The target is HsaB, the reductase subunit of a flavin-dependent monooxygenase from Actinomycetes.

Target sequence: MEPVVQVDEISEATFKSVLSRFCSGVTVITALSGDQPIGFSCQSFSSLSLDPPRVCFFPARTSTSWPRIREVGRFCVNILAHDQADVCRALARSGTDKFAGVDWELSGNGSPRLSGALASIDCELDREVDGGDHTIVIARVTALAEHSEQAPLLFYRSSFERLHGH

Its binding site joins strand and loop residues, mainly from Leu32 to Pro37 and from Asp97 to Leu106, and mixes acidic side chains with nonpolar ones. The binder is a 73-residue minibinder that faces this site with two helices.

Starting binder sequence: SRYEGLTPEEILAKARERLERIIRIFFQHVAILEEQSVEKGQSEEELREMIARLTKYYRKRMRHVIEEARAAL

Co-folded model of the target and the binder:
Amino acid sequence: MEPVVQVDEISEATFKSVLSRFCSGVTVITALSGDQPIGFSCQSFSSLSLDPPRVCFFPARTSTSWPRIREVGRFCVNILAHDQADVCRALARSGTDKFAGVDWELSGNGSPRLSGALASIDCELDREVDGGDHTIVIARVTALAEHSEQAPLLFYRSSFERLHGH
Amino acid sequence: SRYEGLTPEEILAKARERLERIIRIFFQHVAILEEQSVEKGQSEEELREMIARLTKYYRKRMRHVIEEARAAL
């Protein structure tokens, strides 16, 4: 039996270990800042509302990419396919030119849409709410599309996974 | 690798398709910058400088495609 850990005893490692039991898909958030593509990998994505259509995600306050995307105000959420772990790694890195080996096209709102993604969601920033060491980004959906029937890239217990039989 | 298991002919065909896509996107991106320039009242010089930076970036993307294909051949 695993011990219950009370709030005054929660380490960063324990928090992450417990939360990693919740399997998720993986997204990459992308935008064009004038003449430059920018983006970052994000697993903290969720649908939020059907009417009006909204999604959300939770960038860390230490993110260097999110402030640049916030300034643009328009972006694309790219839902990754099972064979896109390398794309996720590329966009999770710090530094410049994260898109060098990544294929993309322009979506309808002018954001990079990553080739091979299962689906894409064109967004406009609605608002950002304090969440502690992360913020809550709420975005209006302006367009969305499915692109592939492939299996998703999954993230579980700090590892990339795939659906059984895929 | 995107080229794993492909013949040289298939690698070259895929690389050509990728280059054609990059060129198409470049012109779409130029059109976006031109439209934004009008809306924002940017000078012709400012727009020209942005397009020059964009050209340099897209040439880098094309070079990467060529190098990746060459390494796979």
């Amino acid at each position: 039996m695993e011990p219950v850990v009370q709030v005054d005893e929660i380490s960063e490692a324990t928090f992450k270990s417990v939360l990693s039991r919740f399997c998720s898909g993986v997204t990459v958030i992308t935008a064009l800042s004038g003449d430059q593509p920018i983006g970052f990998s994000c697993q903290s994505f969720s649908s939020l509302s059907l009417d009006p259509p909204r999604v959300c995600f939770f960038p860390a306050r230490t993110s260097t990419s999110w402030p640049r995307i916030r300034e643009v105000g328009r972006f694309c959420v790219n839902i990754l396919a099972h064979d896109q772990a390398d794309v996720c790694r590329a966009l999770a890195r710090s530094g410049t030119d994260k898109f060098a080996g990544v294929d993309w096209e322009l979506s309808g709102n002018g954001s990079p849409r990553l080739s091979g993604a299962l689906a894409s969601i064109d967004c406009e920033l609605d608002r950002e709410v304090d969440g502690g060491d992360h913020t809550i980004v709420i975005a209006r959906v302006t367009a969305l599309a499915e692109h592939s029937e492939q299996a998703p890239l999954l993230f579980y217990r700090s590892s990339f996974e795939r659906l059984h039989g895929h | 690798s995107r080229y794993e298991g492909l013949t040289p002919e298939e690698i070259l065909a895929k690389a050509r398709e990728r280059l054609e896509r990059i060129i198409r996107i470049f012109f779409q991106h130029v059109a976006i910058l031109e439209e934004q320039s009008v809306e924002k009242g940017q000078s012709e010089e400012e727009l020209r400088e942005m397009i020059a930076r964009l050209t340099k970036y897209y040439r880098k993307r094309m070079r990467h495609v060529i190098e990746e294909a060459r390494a796979a051949l």

All structures here, and all verdicts on whether binding rises, falls or holds, are computed rather than measured. Each trial makes one edit to the baseline, the best design so far.

Tyr58, in the binder's second helix, grazes the target's Trp104. Does Tyr58 to Phe give better predicted affinity than the baseline has?

Result: No, far poorer predicted affinity. The model cannot place the binder reliably. Only a hydroxyl is removed, which suggests that this group matters, though the light contact with Trp104 does not explain why.

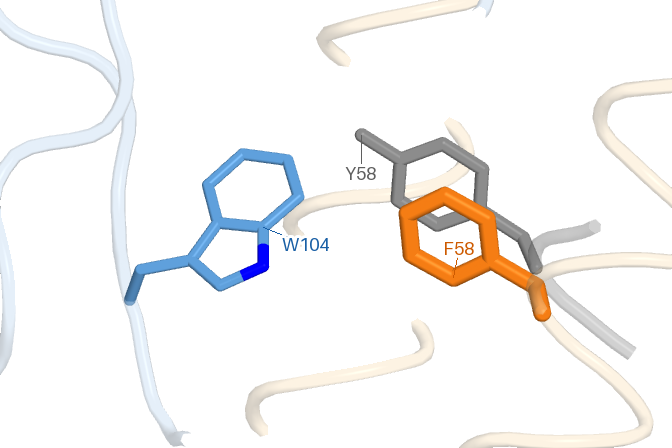
Tyr58 to Phe beside Trp104, with the old side chain in gray, the new one in orange and target residues in blue. Each close-up shows one of several predicted models, with close polar atoms joined by dashes; the text counts only contacts that most of the models share.

Met50, also in the second helix, brushes the target's Gly34 and Asp35. What is the predicted binding outcome of Met50 to Val?

Result: An improvement, and Val50 joins the baseline. Valine rests more firmly against Asp35. A compact, branched side chain may suit this loop better than long, flexible methionine.

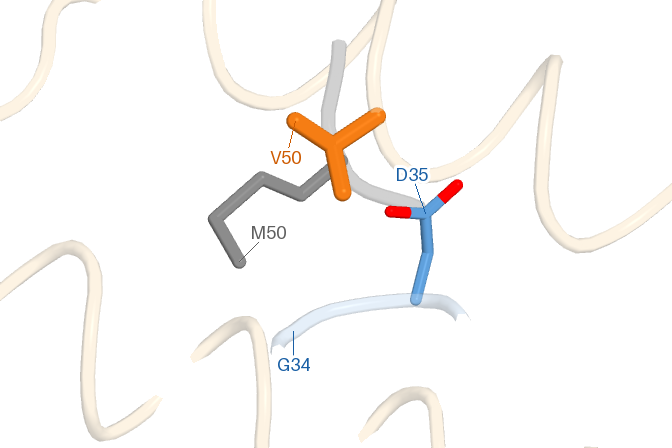
Met50 to Val, with the target's Gly34 and Asp35.

The binder's Tyr57, in the second helix, lies against the target's Pro37. Is the Tyr57 to Leu variant predicted to bind more tightly than the baseline?

Result: No; predicted binding is weaker. Leucine still reaches Pro37, but its shorter, forked shape probably covers the proline less well.

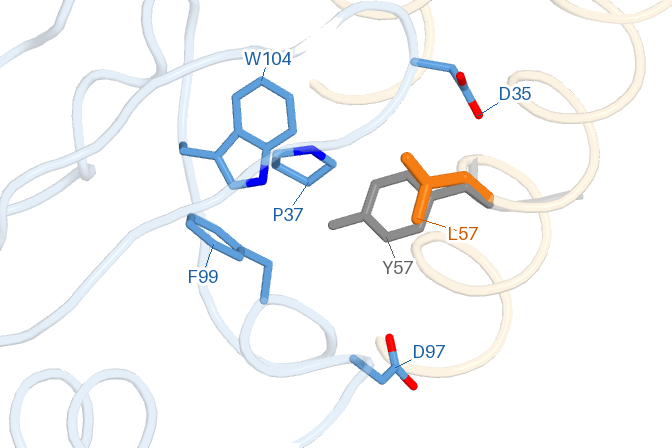
Tyr57 to Leu, with the target's Asp35, Pro37, Asp97, Phe99 and Trp104.

In the model, does Tyr57 to Trp, which offers the target's Pro37 a larger ring system, tighten or loosen the complex?

Result: It loosens the modelled complex greatly, leaving no dependable binding arrangement. Aromatic rings often pair well with proline, but this rigid double ring may be too bulky for the space.

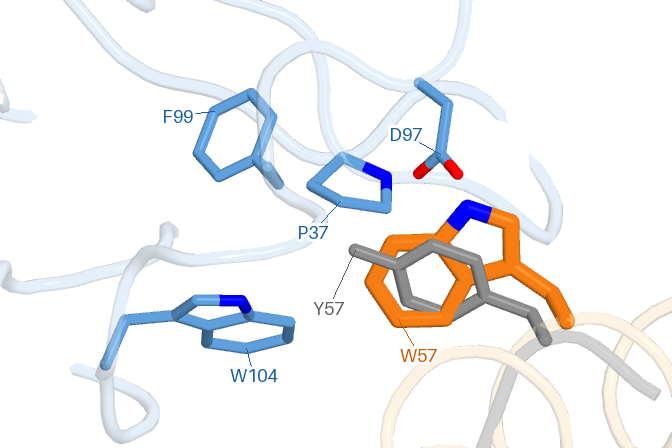
Tyr57 to Trp, with the target's Pro37, Asp97, Phe99 and Trp104.

Arg18, in the binder's first helix, forms a salt bridge with the target's Asp103. Does Arg18 to Asn improve on the baseline's predicted affinity?

Result: No, predicted affinity is poorer, and the binder's placement becomes uncertain. Short, neutral asparagine presumably lacks both the reach and the charge to hold Asp103.

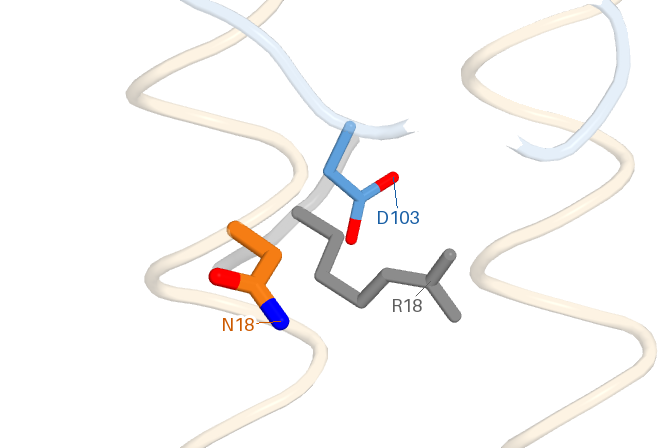
Arg18 to Asn, with the target's Asp103.

Lys40, in the binder's first helix, makes no lasting contact with the target. What does the model predict for Lys40 to Asp?

Result: A reduction in predicted binding. Aspartate also stays clear of the target, so contacts do not explain the loss. Added negative charge may be unwelcome facing an acidic site, or aspartate may weaken the helix.

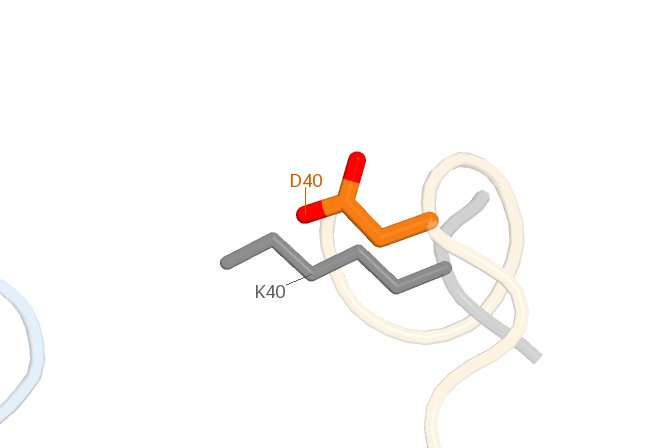
Lys40 to Asp, with no target residue near enough to draw.

The baseline still has Tyr57 against the target's Pro37. Is the Tyr57 to Met variant expected to bind more tightly?

Result: No, predicted binding is essentially unchanged, and tyrosine stays. Methionine keeps the Pro37 contact, while the binder's Tyr58 settles against Trp104. A ring is apparently optional here, and flexible methionine may adapt to a space that leucine and tryptophan fit poorly.

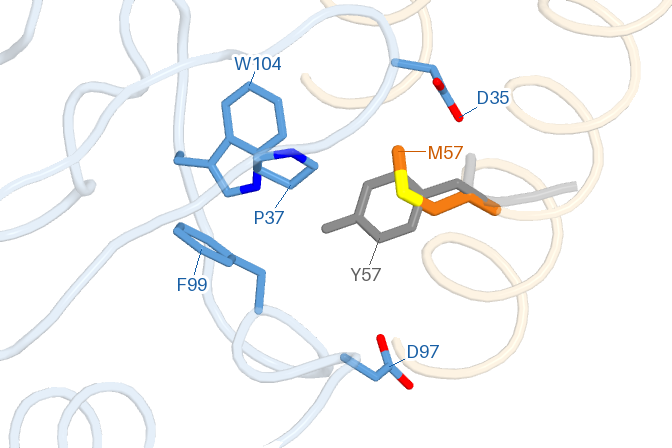
Tyr57 to Met, with the target's Asp35, Pro37, Asp97, Phe99 and Trp104.

Arg2, in the binder's opening loop, makes a salt bridge with the target's Asp103. Does Arg2 to Trp tighten or loosen the modelled complex?

Result: It loosens the modelled complex. The binder sits differently, with Trp2 against the target's Gln36. This contact seems a poor substitute for the charge pair.

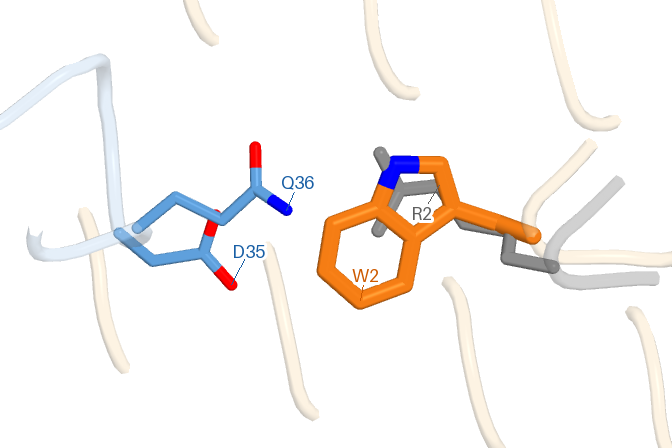
Arg2 to Trp, with the target's Asp35 and Gln36 and the old binder overlaid on the new pose.

Leu54, in the binder's second helix, leans on the target's Asp35. Does Leu54 to Lys give better predicted affinity than the baseline has?

Result: No, far poorer predicted affinity, and no trustworthy placement emerges. Lysine beside aspartate looks attractive on charge alone, but there may be too little room for a long, charged side chain.

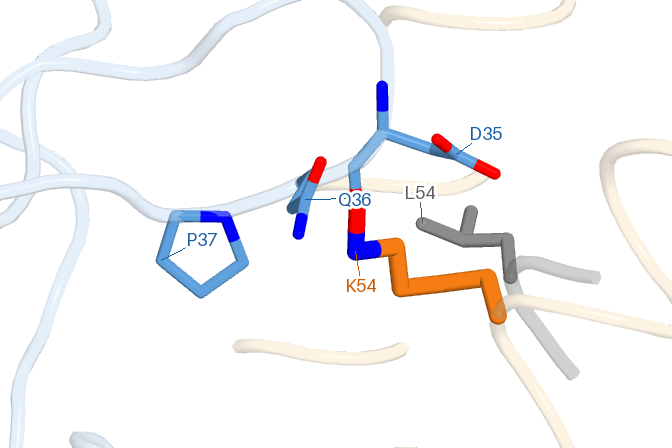
Leu54 to Lys, with the target's Asp35, Gln36 and Pro37.

The binder's Val50 also rests against the target's Asp35. What is the predicted outcome of Val50 to Lys?

Result: A reduction in predicted binding. Lysine only skims Asp35. The binder's His29 trades its Asp35 contact for Gln36 and a hydrogen bond to the target's Ser33 backbone, while Ile25 loses the target's Glu105 and His64 loses its Gly101. A long side chain here seems to unsettle the wider interface.

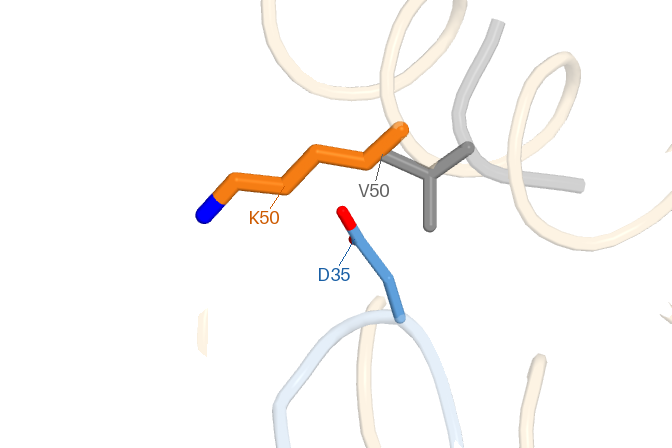
Val50 to Lys, with the target's Asp35.

The binder's Arg2 remains paired with the target's Asp103. Is the Arg2 to Tyr variant predicted to bind more tightly than the baseline?

Result: No; predicted binding is weaker. The binder again shifts, and Tyr2 just brushes the target's Gln36. As with tryptophan, the missing positive charge is the likely cause.

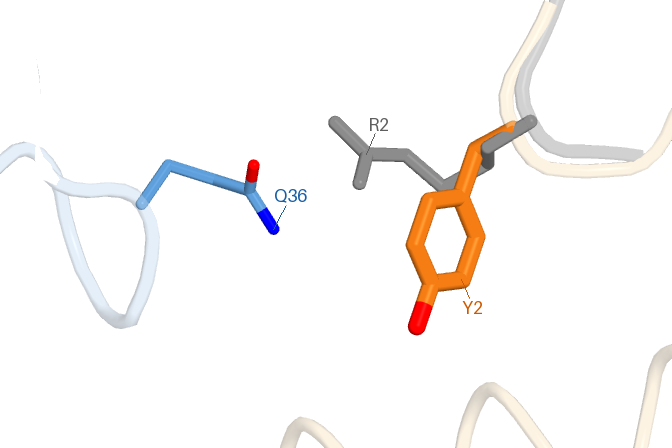
Arg2 to Tyr, with the target's Gln36 and the old binder overlaid on the new pose.

Arg53, in the binder's second helix, forms a salt bridge with the target's Asp35. In the model, does Arg53 to Gln tighten or loosen the complex?

Result: It loosens the modelled complex sharply, and the binder finds no reliable position. Glutamine can donate hydrogen bonds but has no charge, so the salt bridge is probably an important anchor.

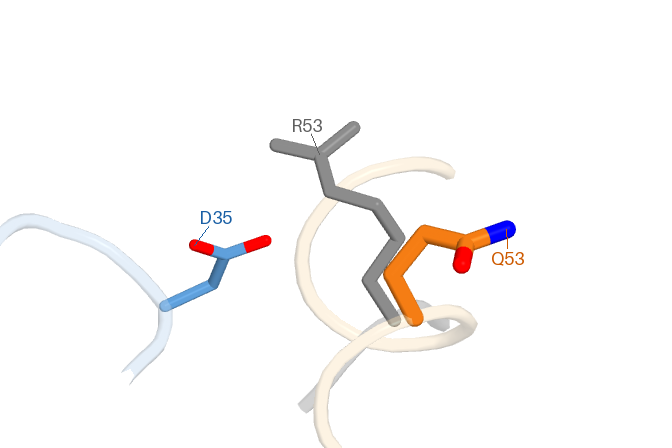
Arg53 to Gln, with the target's Asp35.

Ile32, in the binder's first helix, lightly touches the target's Leu106. Does Ile32 to Phe raise predicted affinity above the baseline's?

Result: No, predicted affinity is poorer, and the model is unsure where the binder sits. The larger ring may crowd this edge of the site.

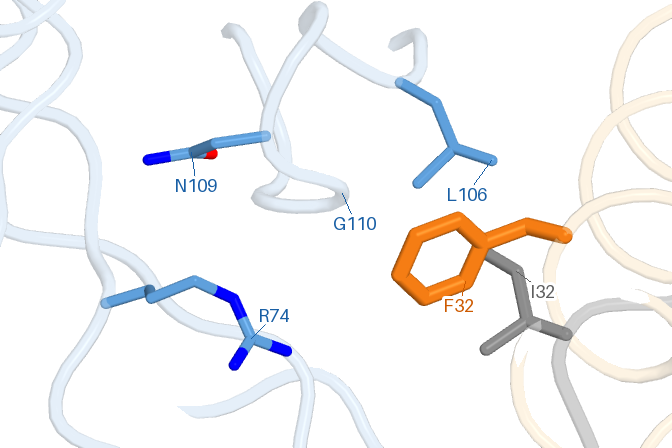
Ile32 to Phe, with the target's Arg74, Leu106, Asn109 and Gly110.

What is the predicted binding outcome of Arg2 to Pro, at the binder loop position that pairs with the target's Asp103?

Result: A reduction in predicted binding. Proline keeps no regular contact with the target, and the binder's Val50 loses its hold on Asp35. Every replacement tried here removes the charge and fares worse, pointing to the salt bridge as arginine's contribution.

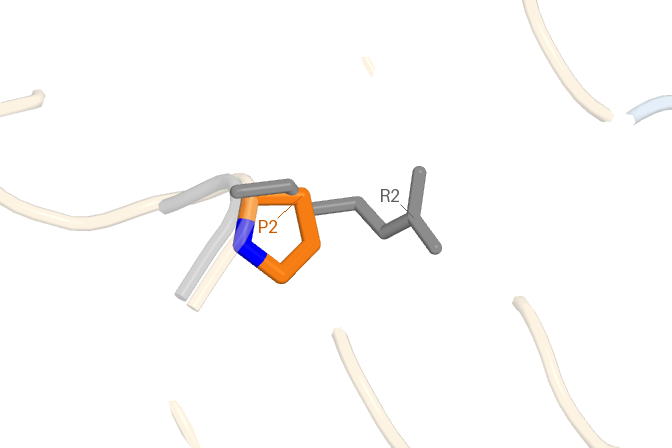
Arg2 to Pro, with the old binder overlaid on the new pose and no target residue near enough to draw.

The binder's Leu54 still leans on the target's Asp35. Is the Leu54 to Ala variant predicted to bind more tightly than the baseline?

Result: Yes, it is predicted to bind much more tightly, and Ala54 joins the baseline. Alanine keeps the Asp35 contact. The binder's Tyr57 now meets the target's Gln36 and Tyr58 settles against Trp104, although His64 loses Gly101. A small side chain probably lets the helix seat more snugly, which also fits the result with lysine.

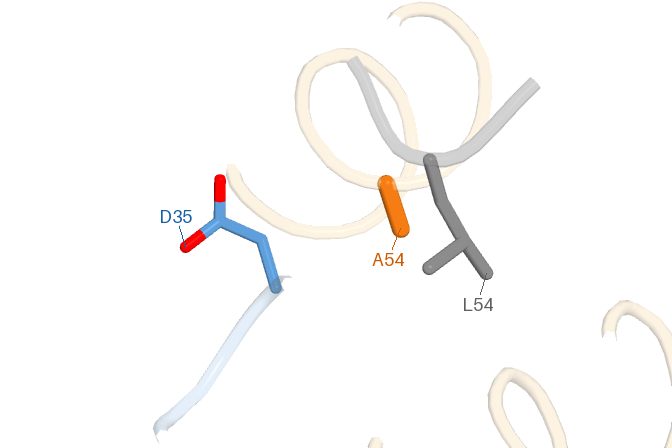
Leu54 to Ala, with the target's Asp35.

Ile25, in the binder's first helix, lies across the target's Trp104, Glu105 and Leu106. Does Ile25 to Met tighten or loosen the modelled complex?

Result: It loosens the modelled complex greatly. Methionine touches Trp104 and Glu105 but misses Leu106. The binder's Arg24 loses a salt bridge with Glu105 and Tyr58 comes away from Trp104, though His64 regains Gly101. The longer, unbranched side chain seems to fit this strand poorly.

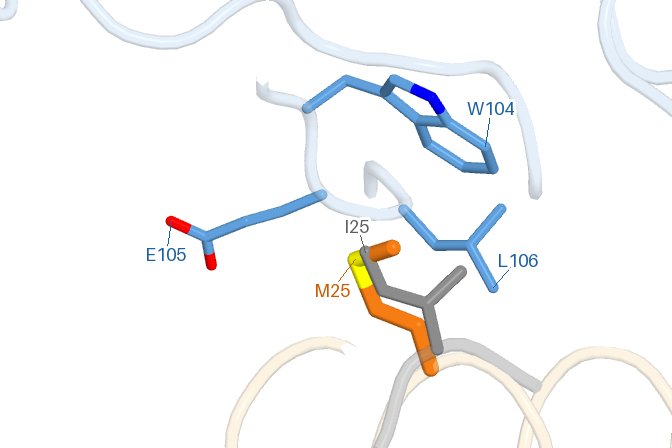
Ile25 to Met, with the target's Trp104, Glu105 and Leu106.

Does Ile25 to Thr, facing the same target residues Trp104, Glu105 and Leu106, give better predicted affinity than the baseline has?

Result: Yes, better predicted affinity, and Thr25 joins the baseline. Threonine keeps these contacts, and the binder's Arg61 gains a hydrogen bond to the Trp104 backbone, while Gln28 leaves Leu106. Like isoleucine, threonine branches close to the backbone, but its smaller size may let the strand come nearer.

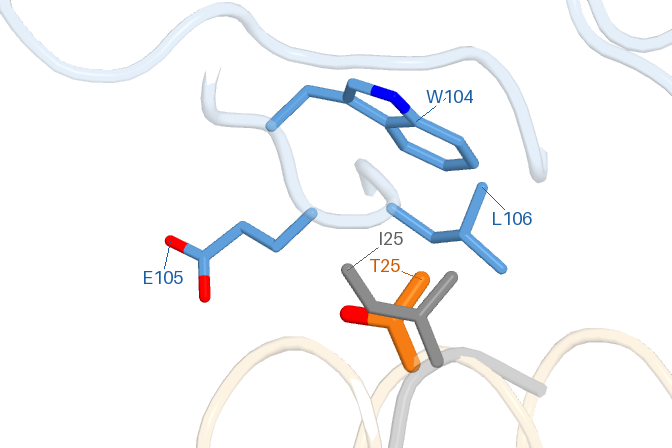
Ile25 to Thr, with the target's Trp104, Glu105 and Leu106.

The binder's Val50 sits against the target's Asp35 in this baseline too. What is the predicted outcome of Val50 to Ile?

Result: No meaningful shift in predicted binding, so valine stays. Isoleucine touches Asp35 more lightly, while the binder's Arg21 gains a salt bridge with Asp103. Either compact, branched side chain seems acceptable.

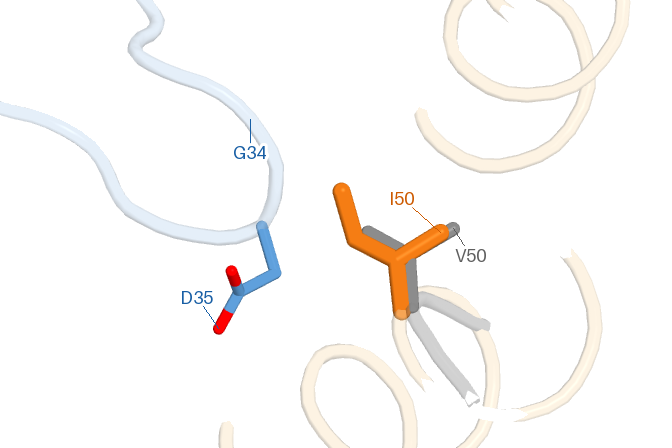
Val50 to Ile, with the target's Gly34 and Asp35.

The best design overall carries Met50 to Val, Leu54 to Ala and Ile25 to Thr. It is predicted to bind far better than the starting design, and its interface is modelled with confidence.

Final binder sequence: SRYEGLTPEEILAKARERLERIIRTFFQHVAILEEQSVEKGQSEEELREVIARATKYYRKRMRHVIEEARAAL

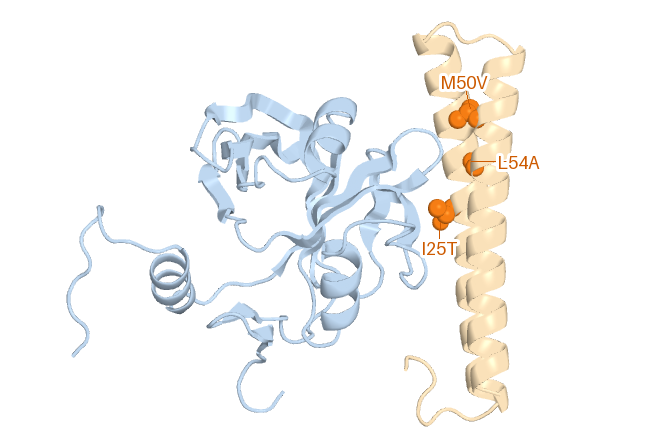
The final complex, with the target in pale blue, the binder in pale orange and side chains that differ from the start as orange spheres.

The predictions favor a binder that meets this target's aspartates with arginines: Arg2 and Arg18 at Asp103, and Arg53 at Asp35. Where the helices come close to the target, they favor compact side chains: alanine at 54 and valine or isoleucine at 50 against Asp35, and threonine at 25 across Trp104, Glu105 and Leu106. They also favor tyrosine or methionine at 57 against Pro37, and tyrosine at 58 beside Trp104. The binder's His29, Arg61 and His64 hydrogen-bond to the target backbone at Gly34, Trp104 and Ala100 respectively, though no trial tests them.

The predictions argue against neutralizing those arginines, putting lysine at 50 or 54, or removing the Tyr58 hydroxyl. They likewise discourage methionine at 25, phenylalanine at 32, aspartate at 40, and leucine or tryptophan at 57.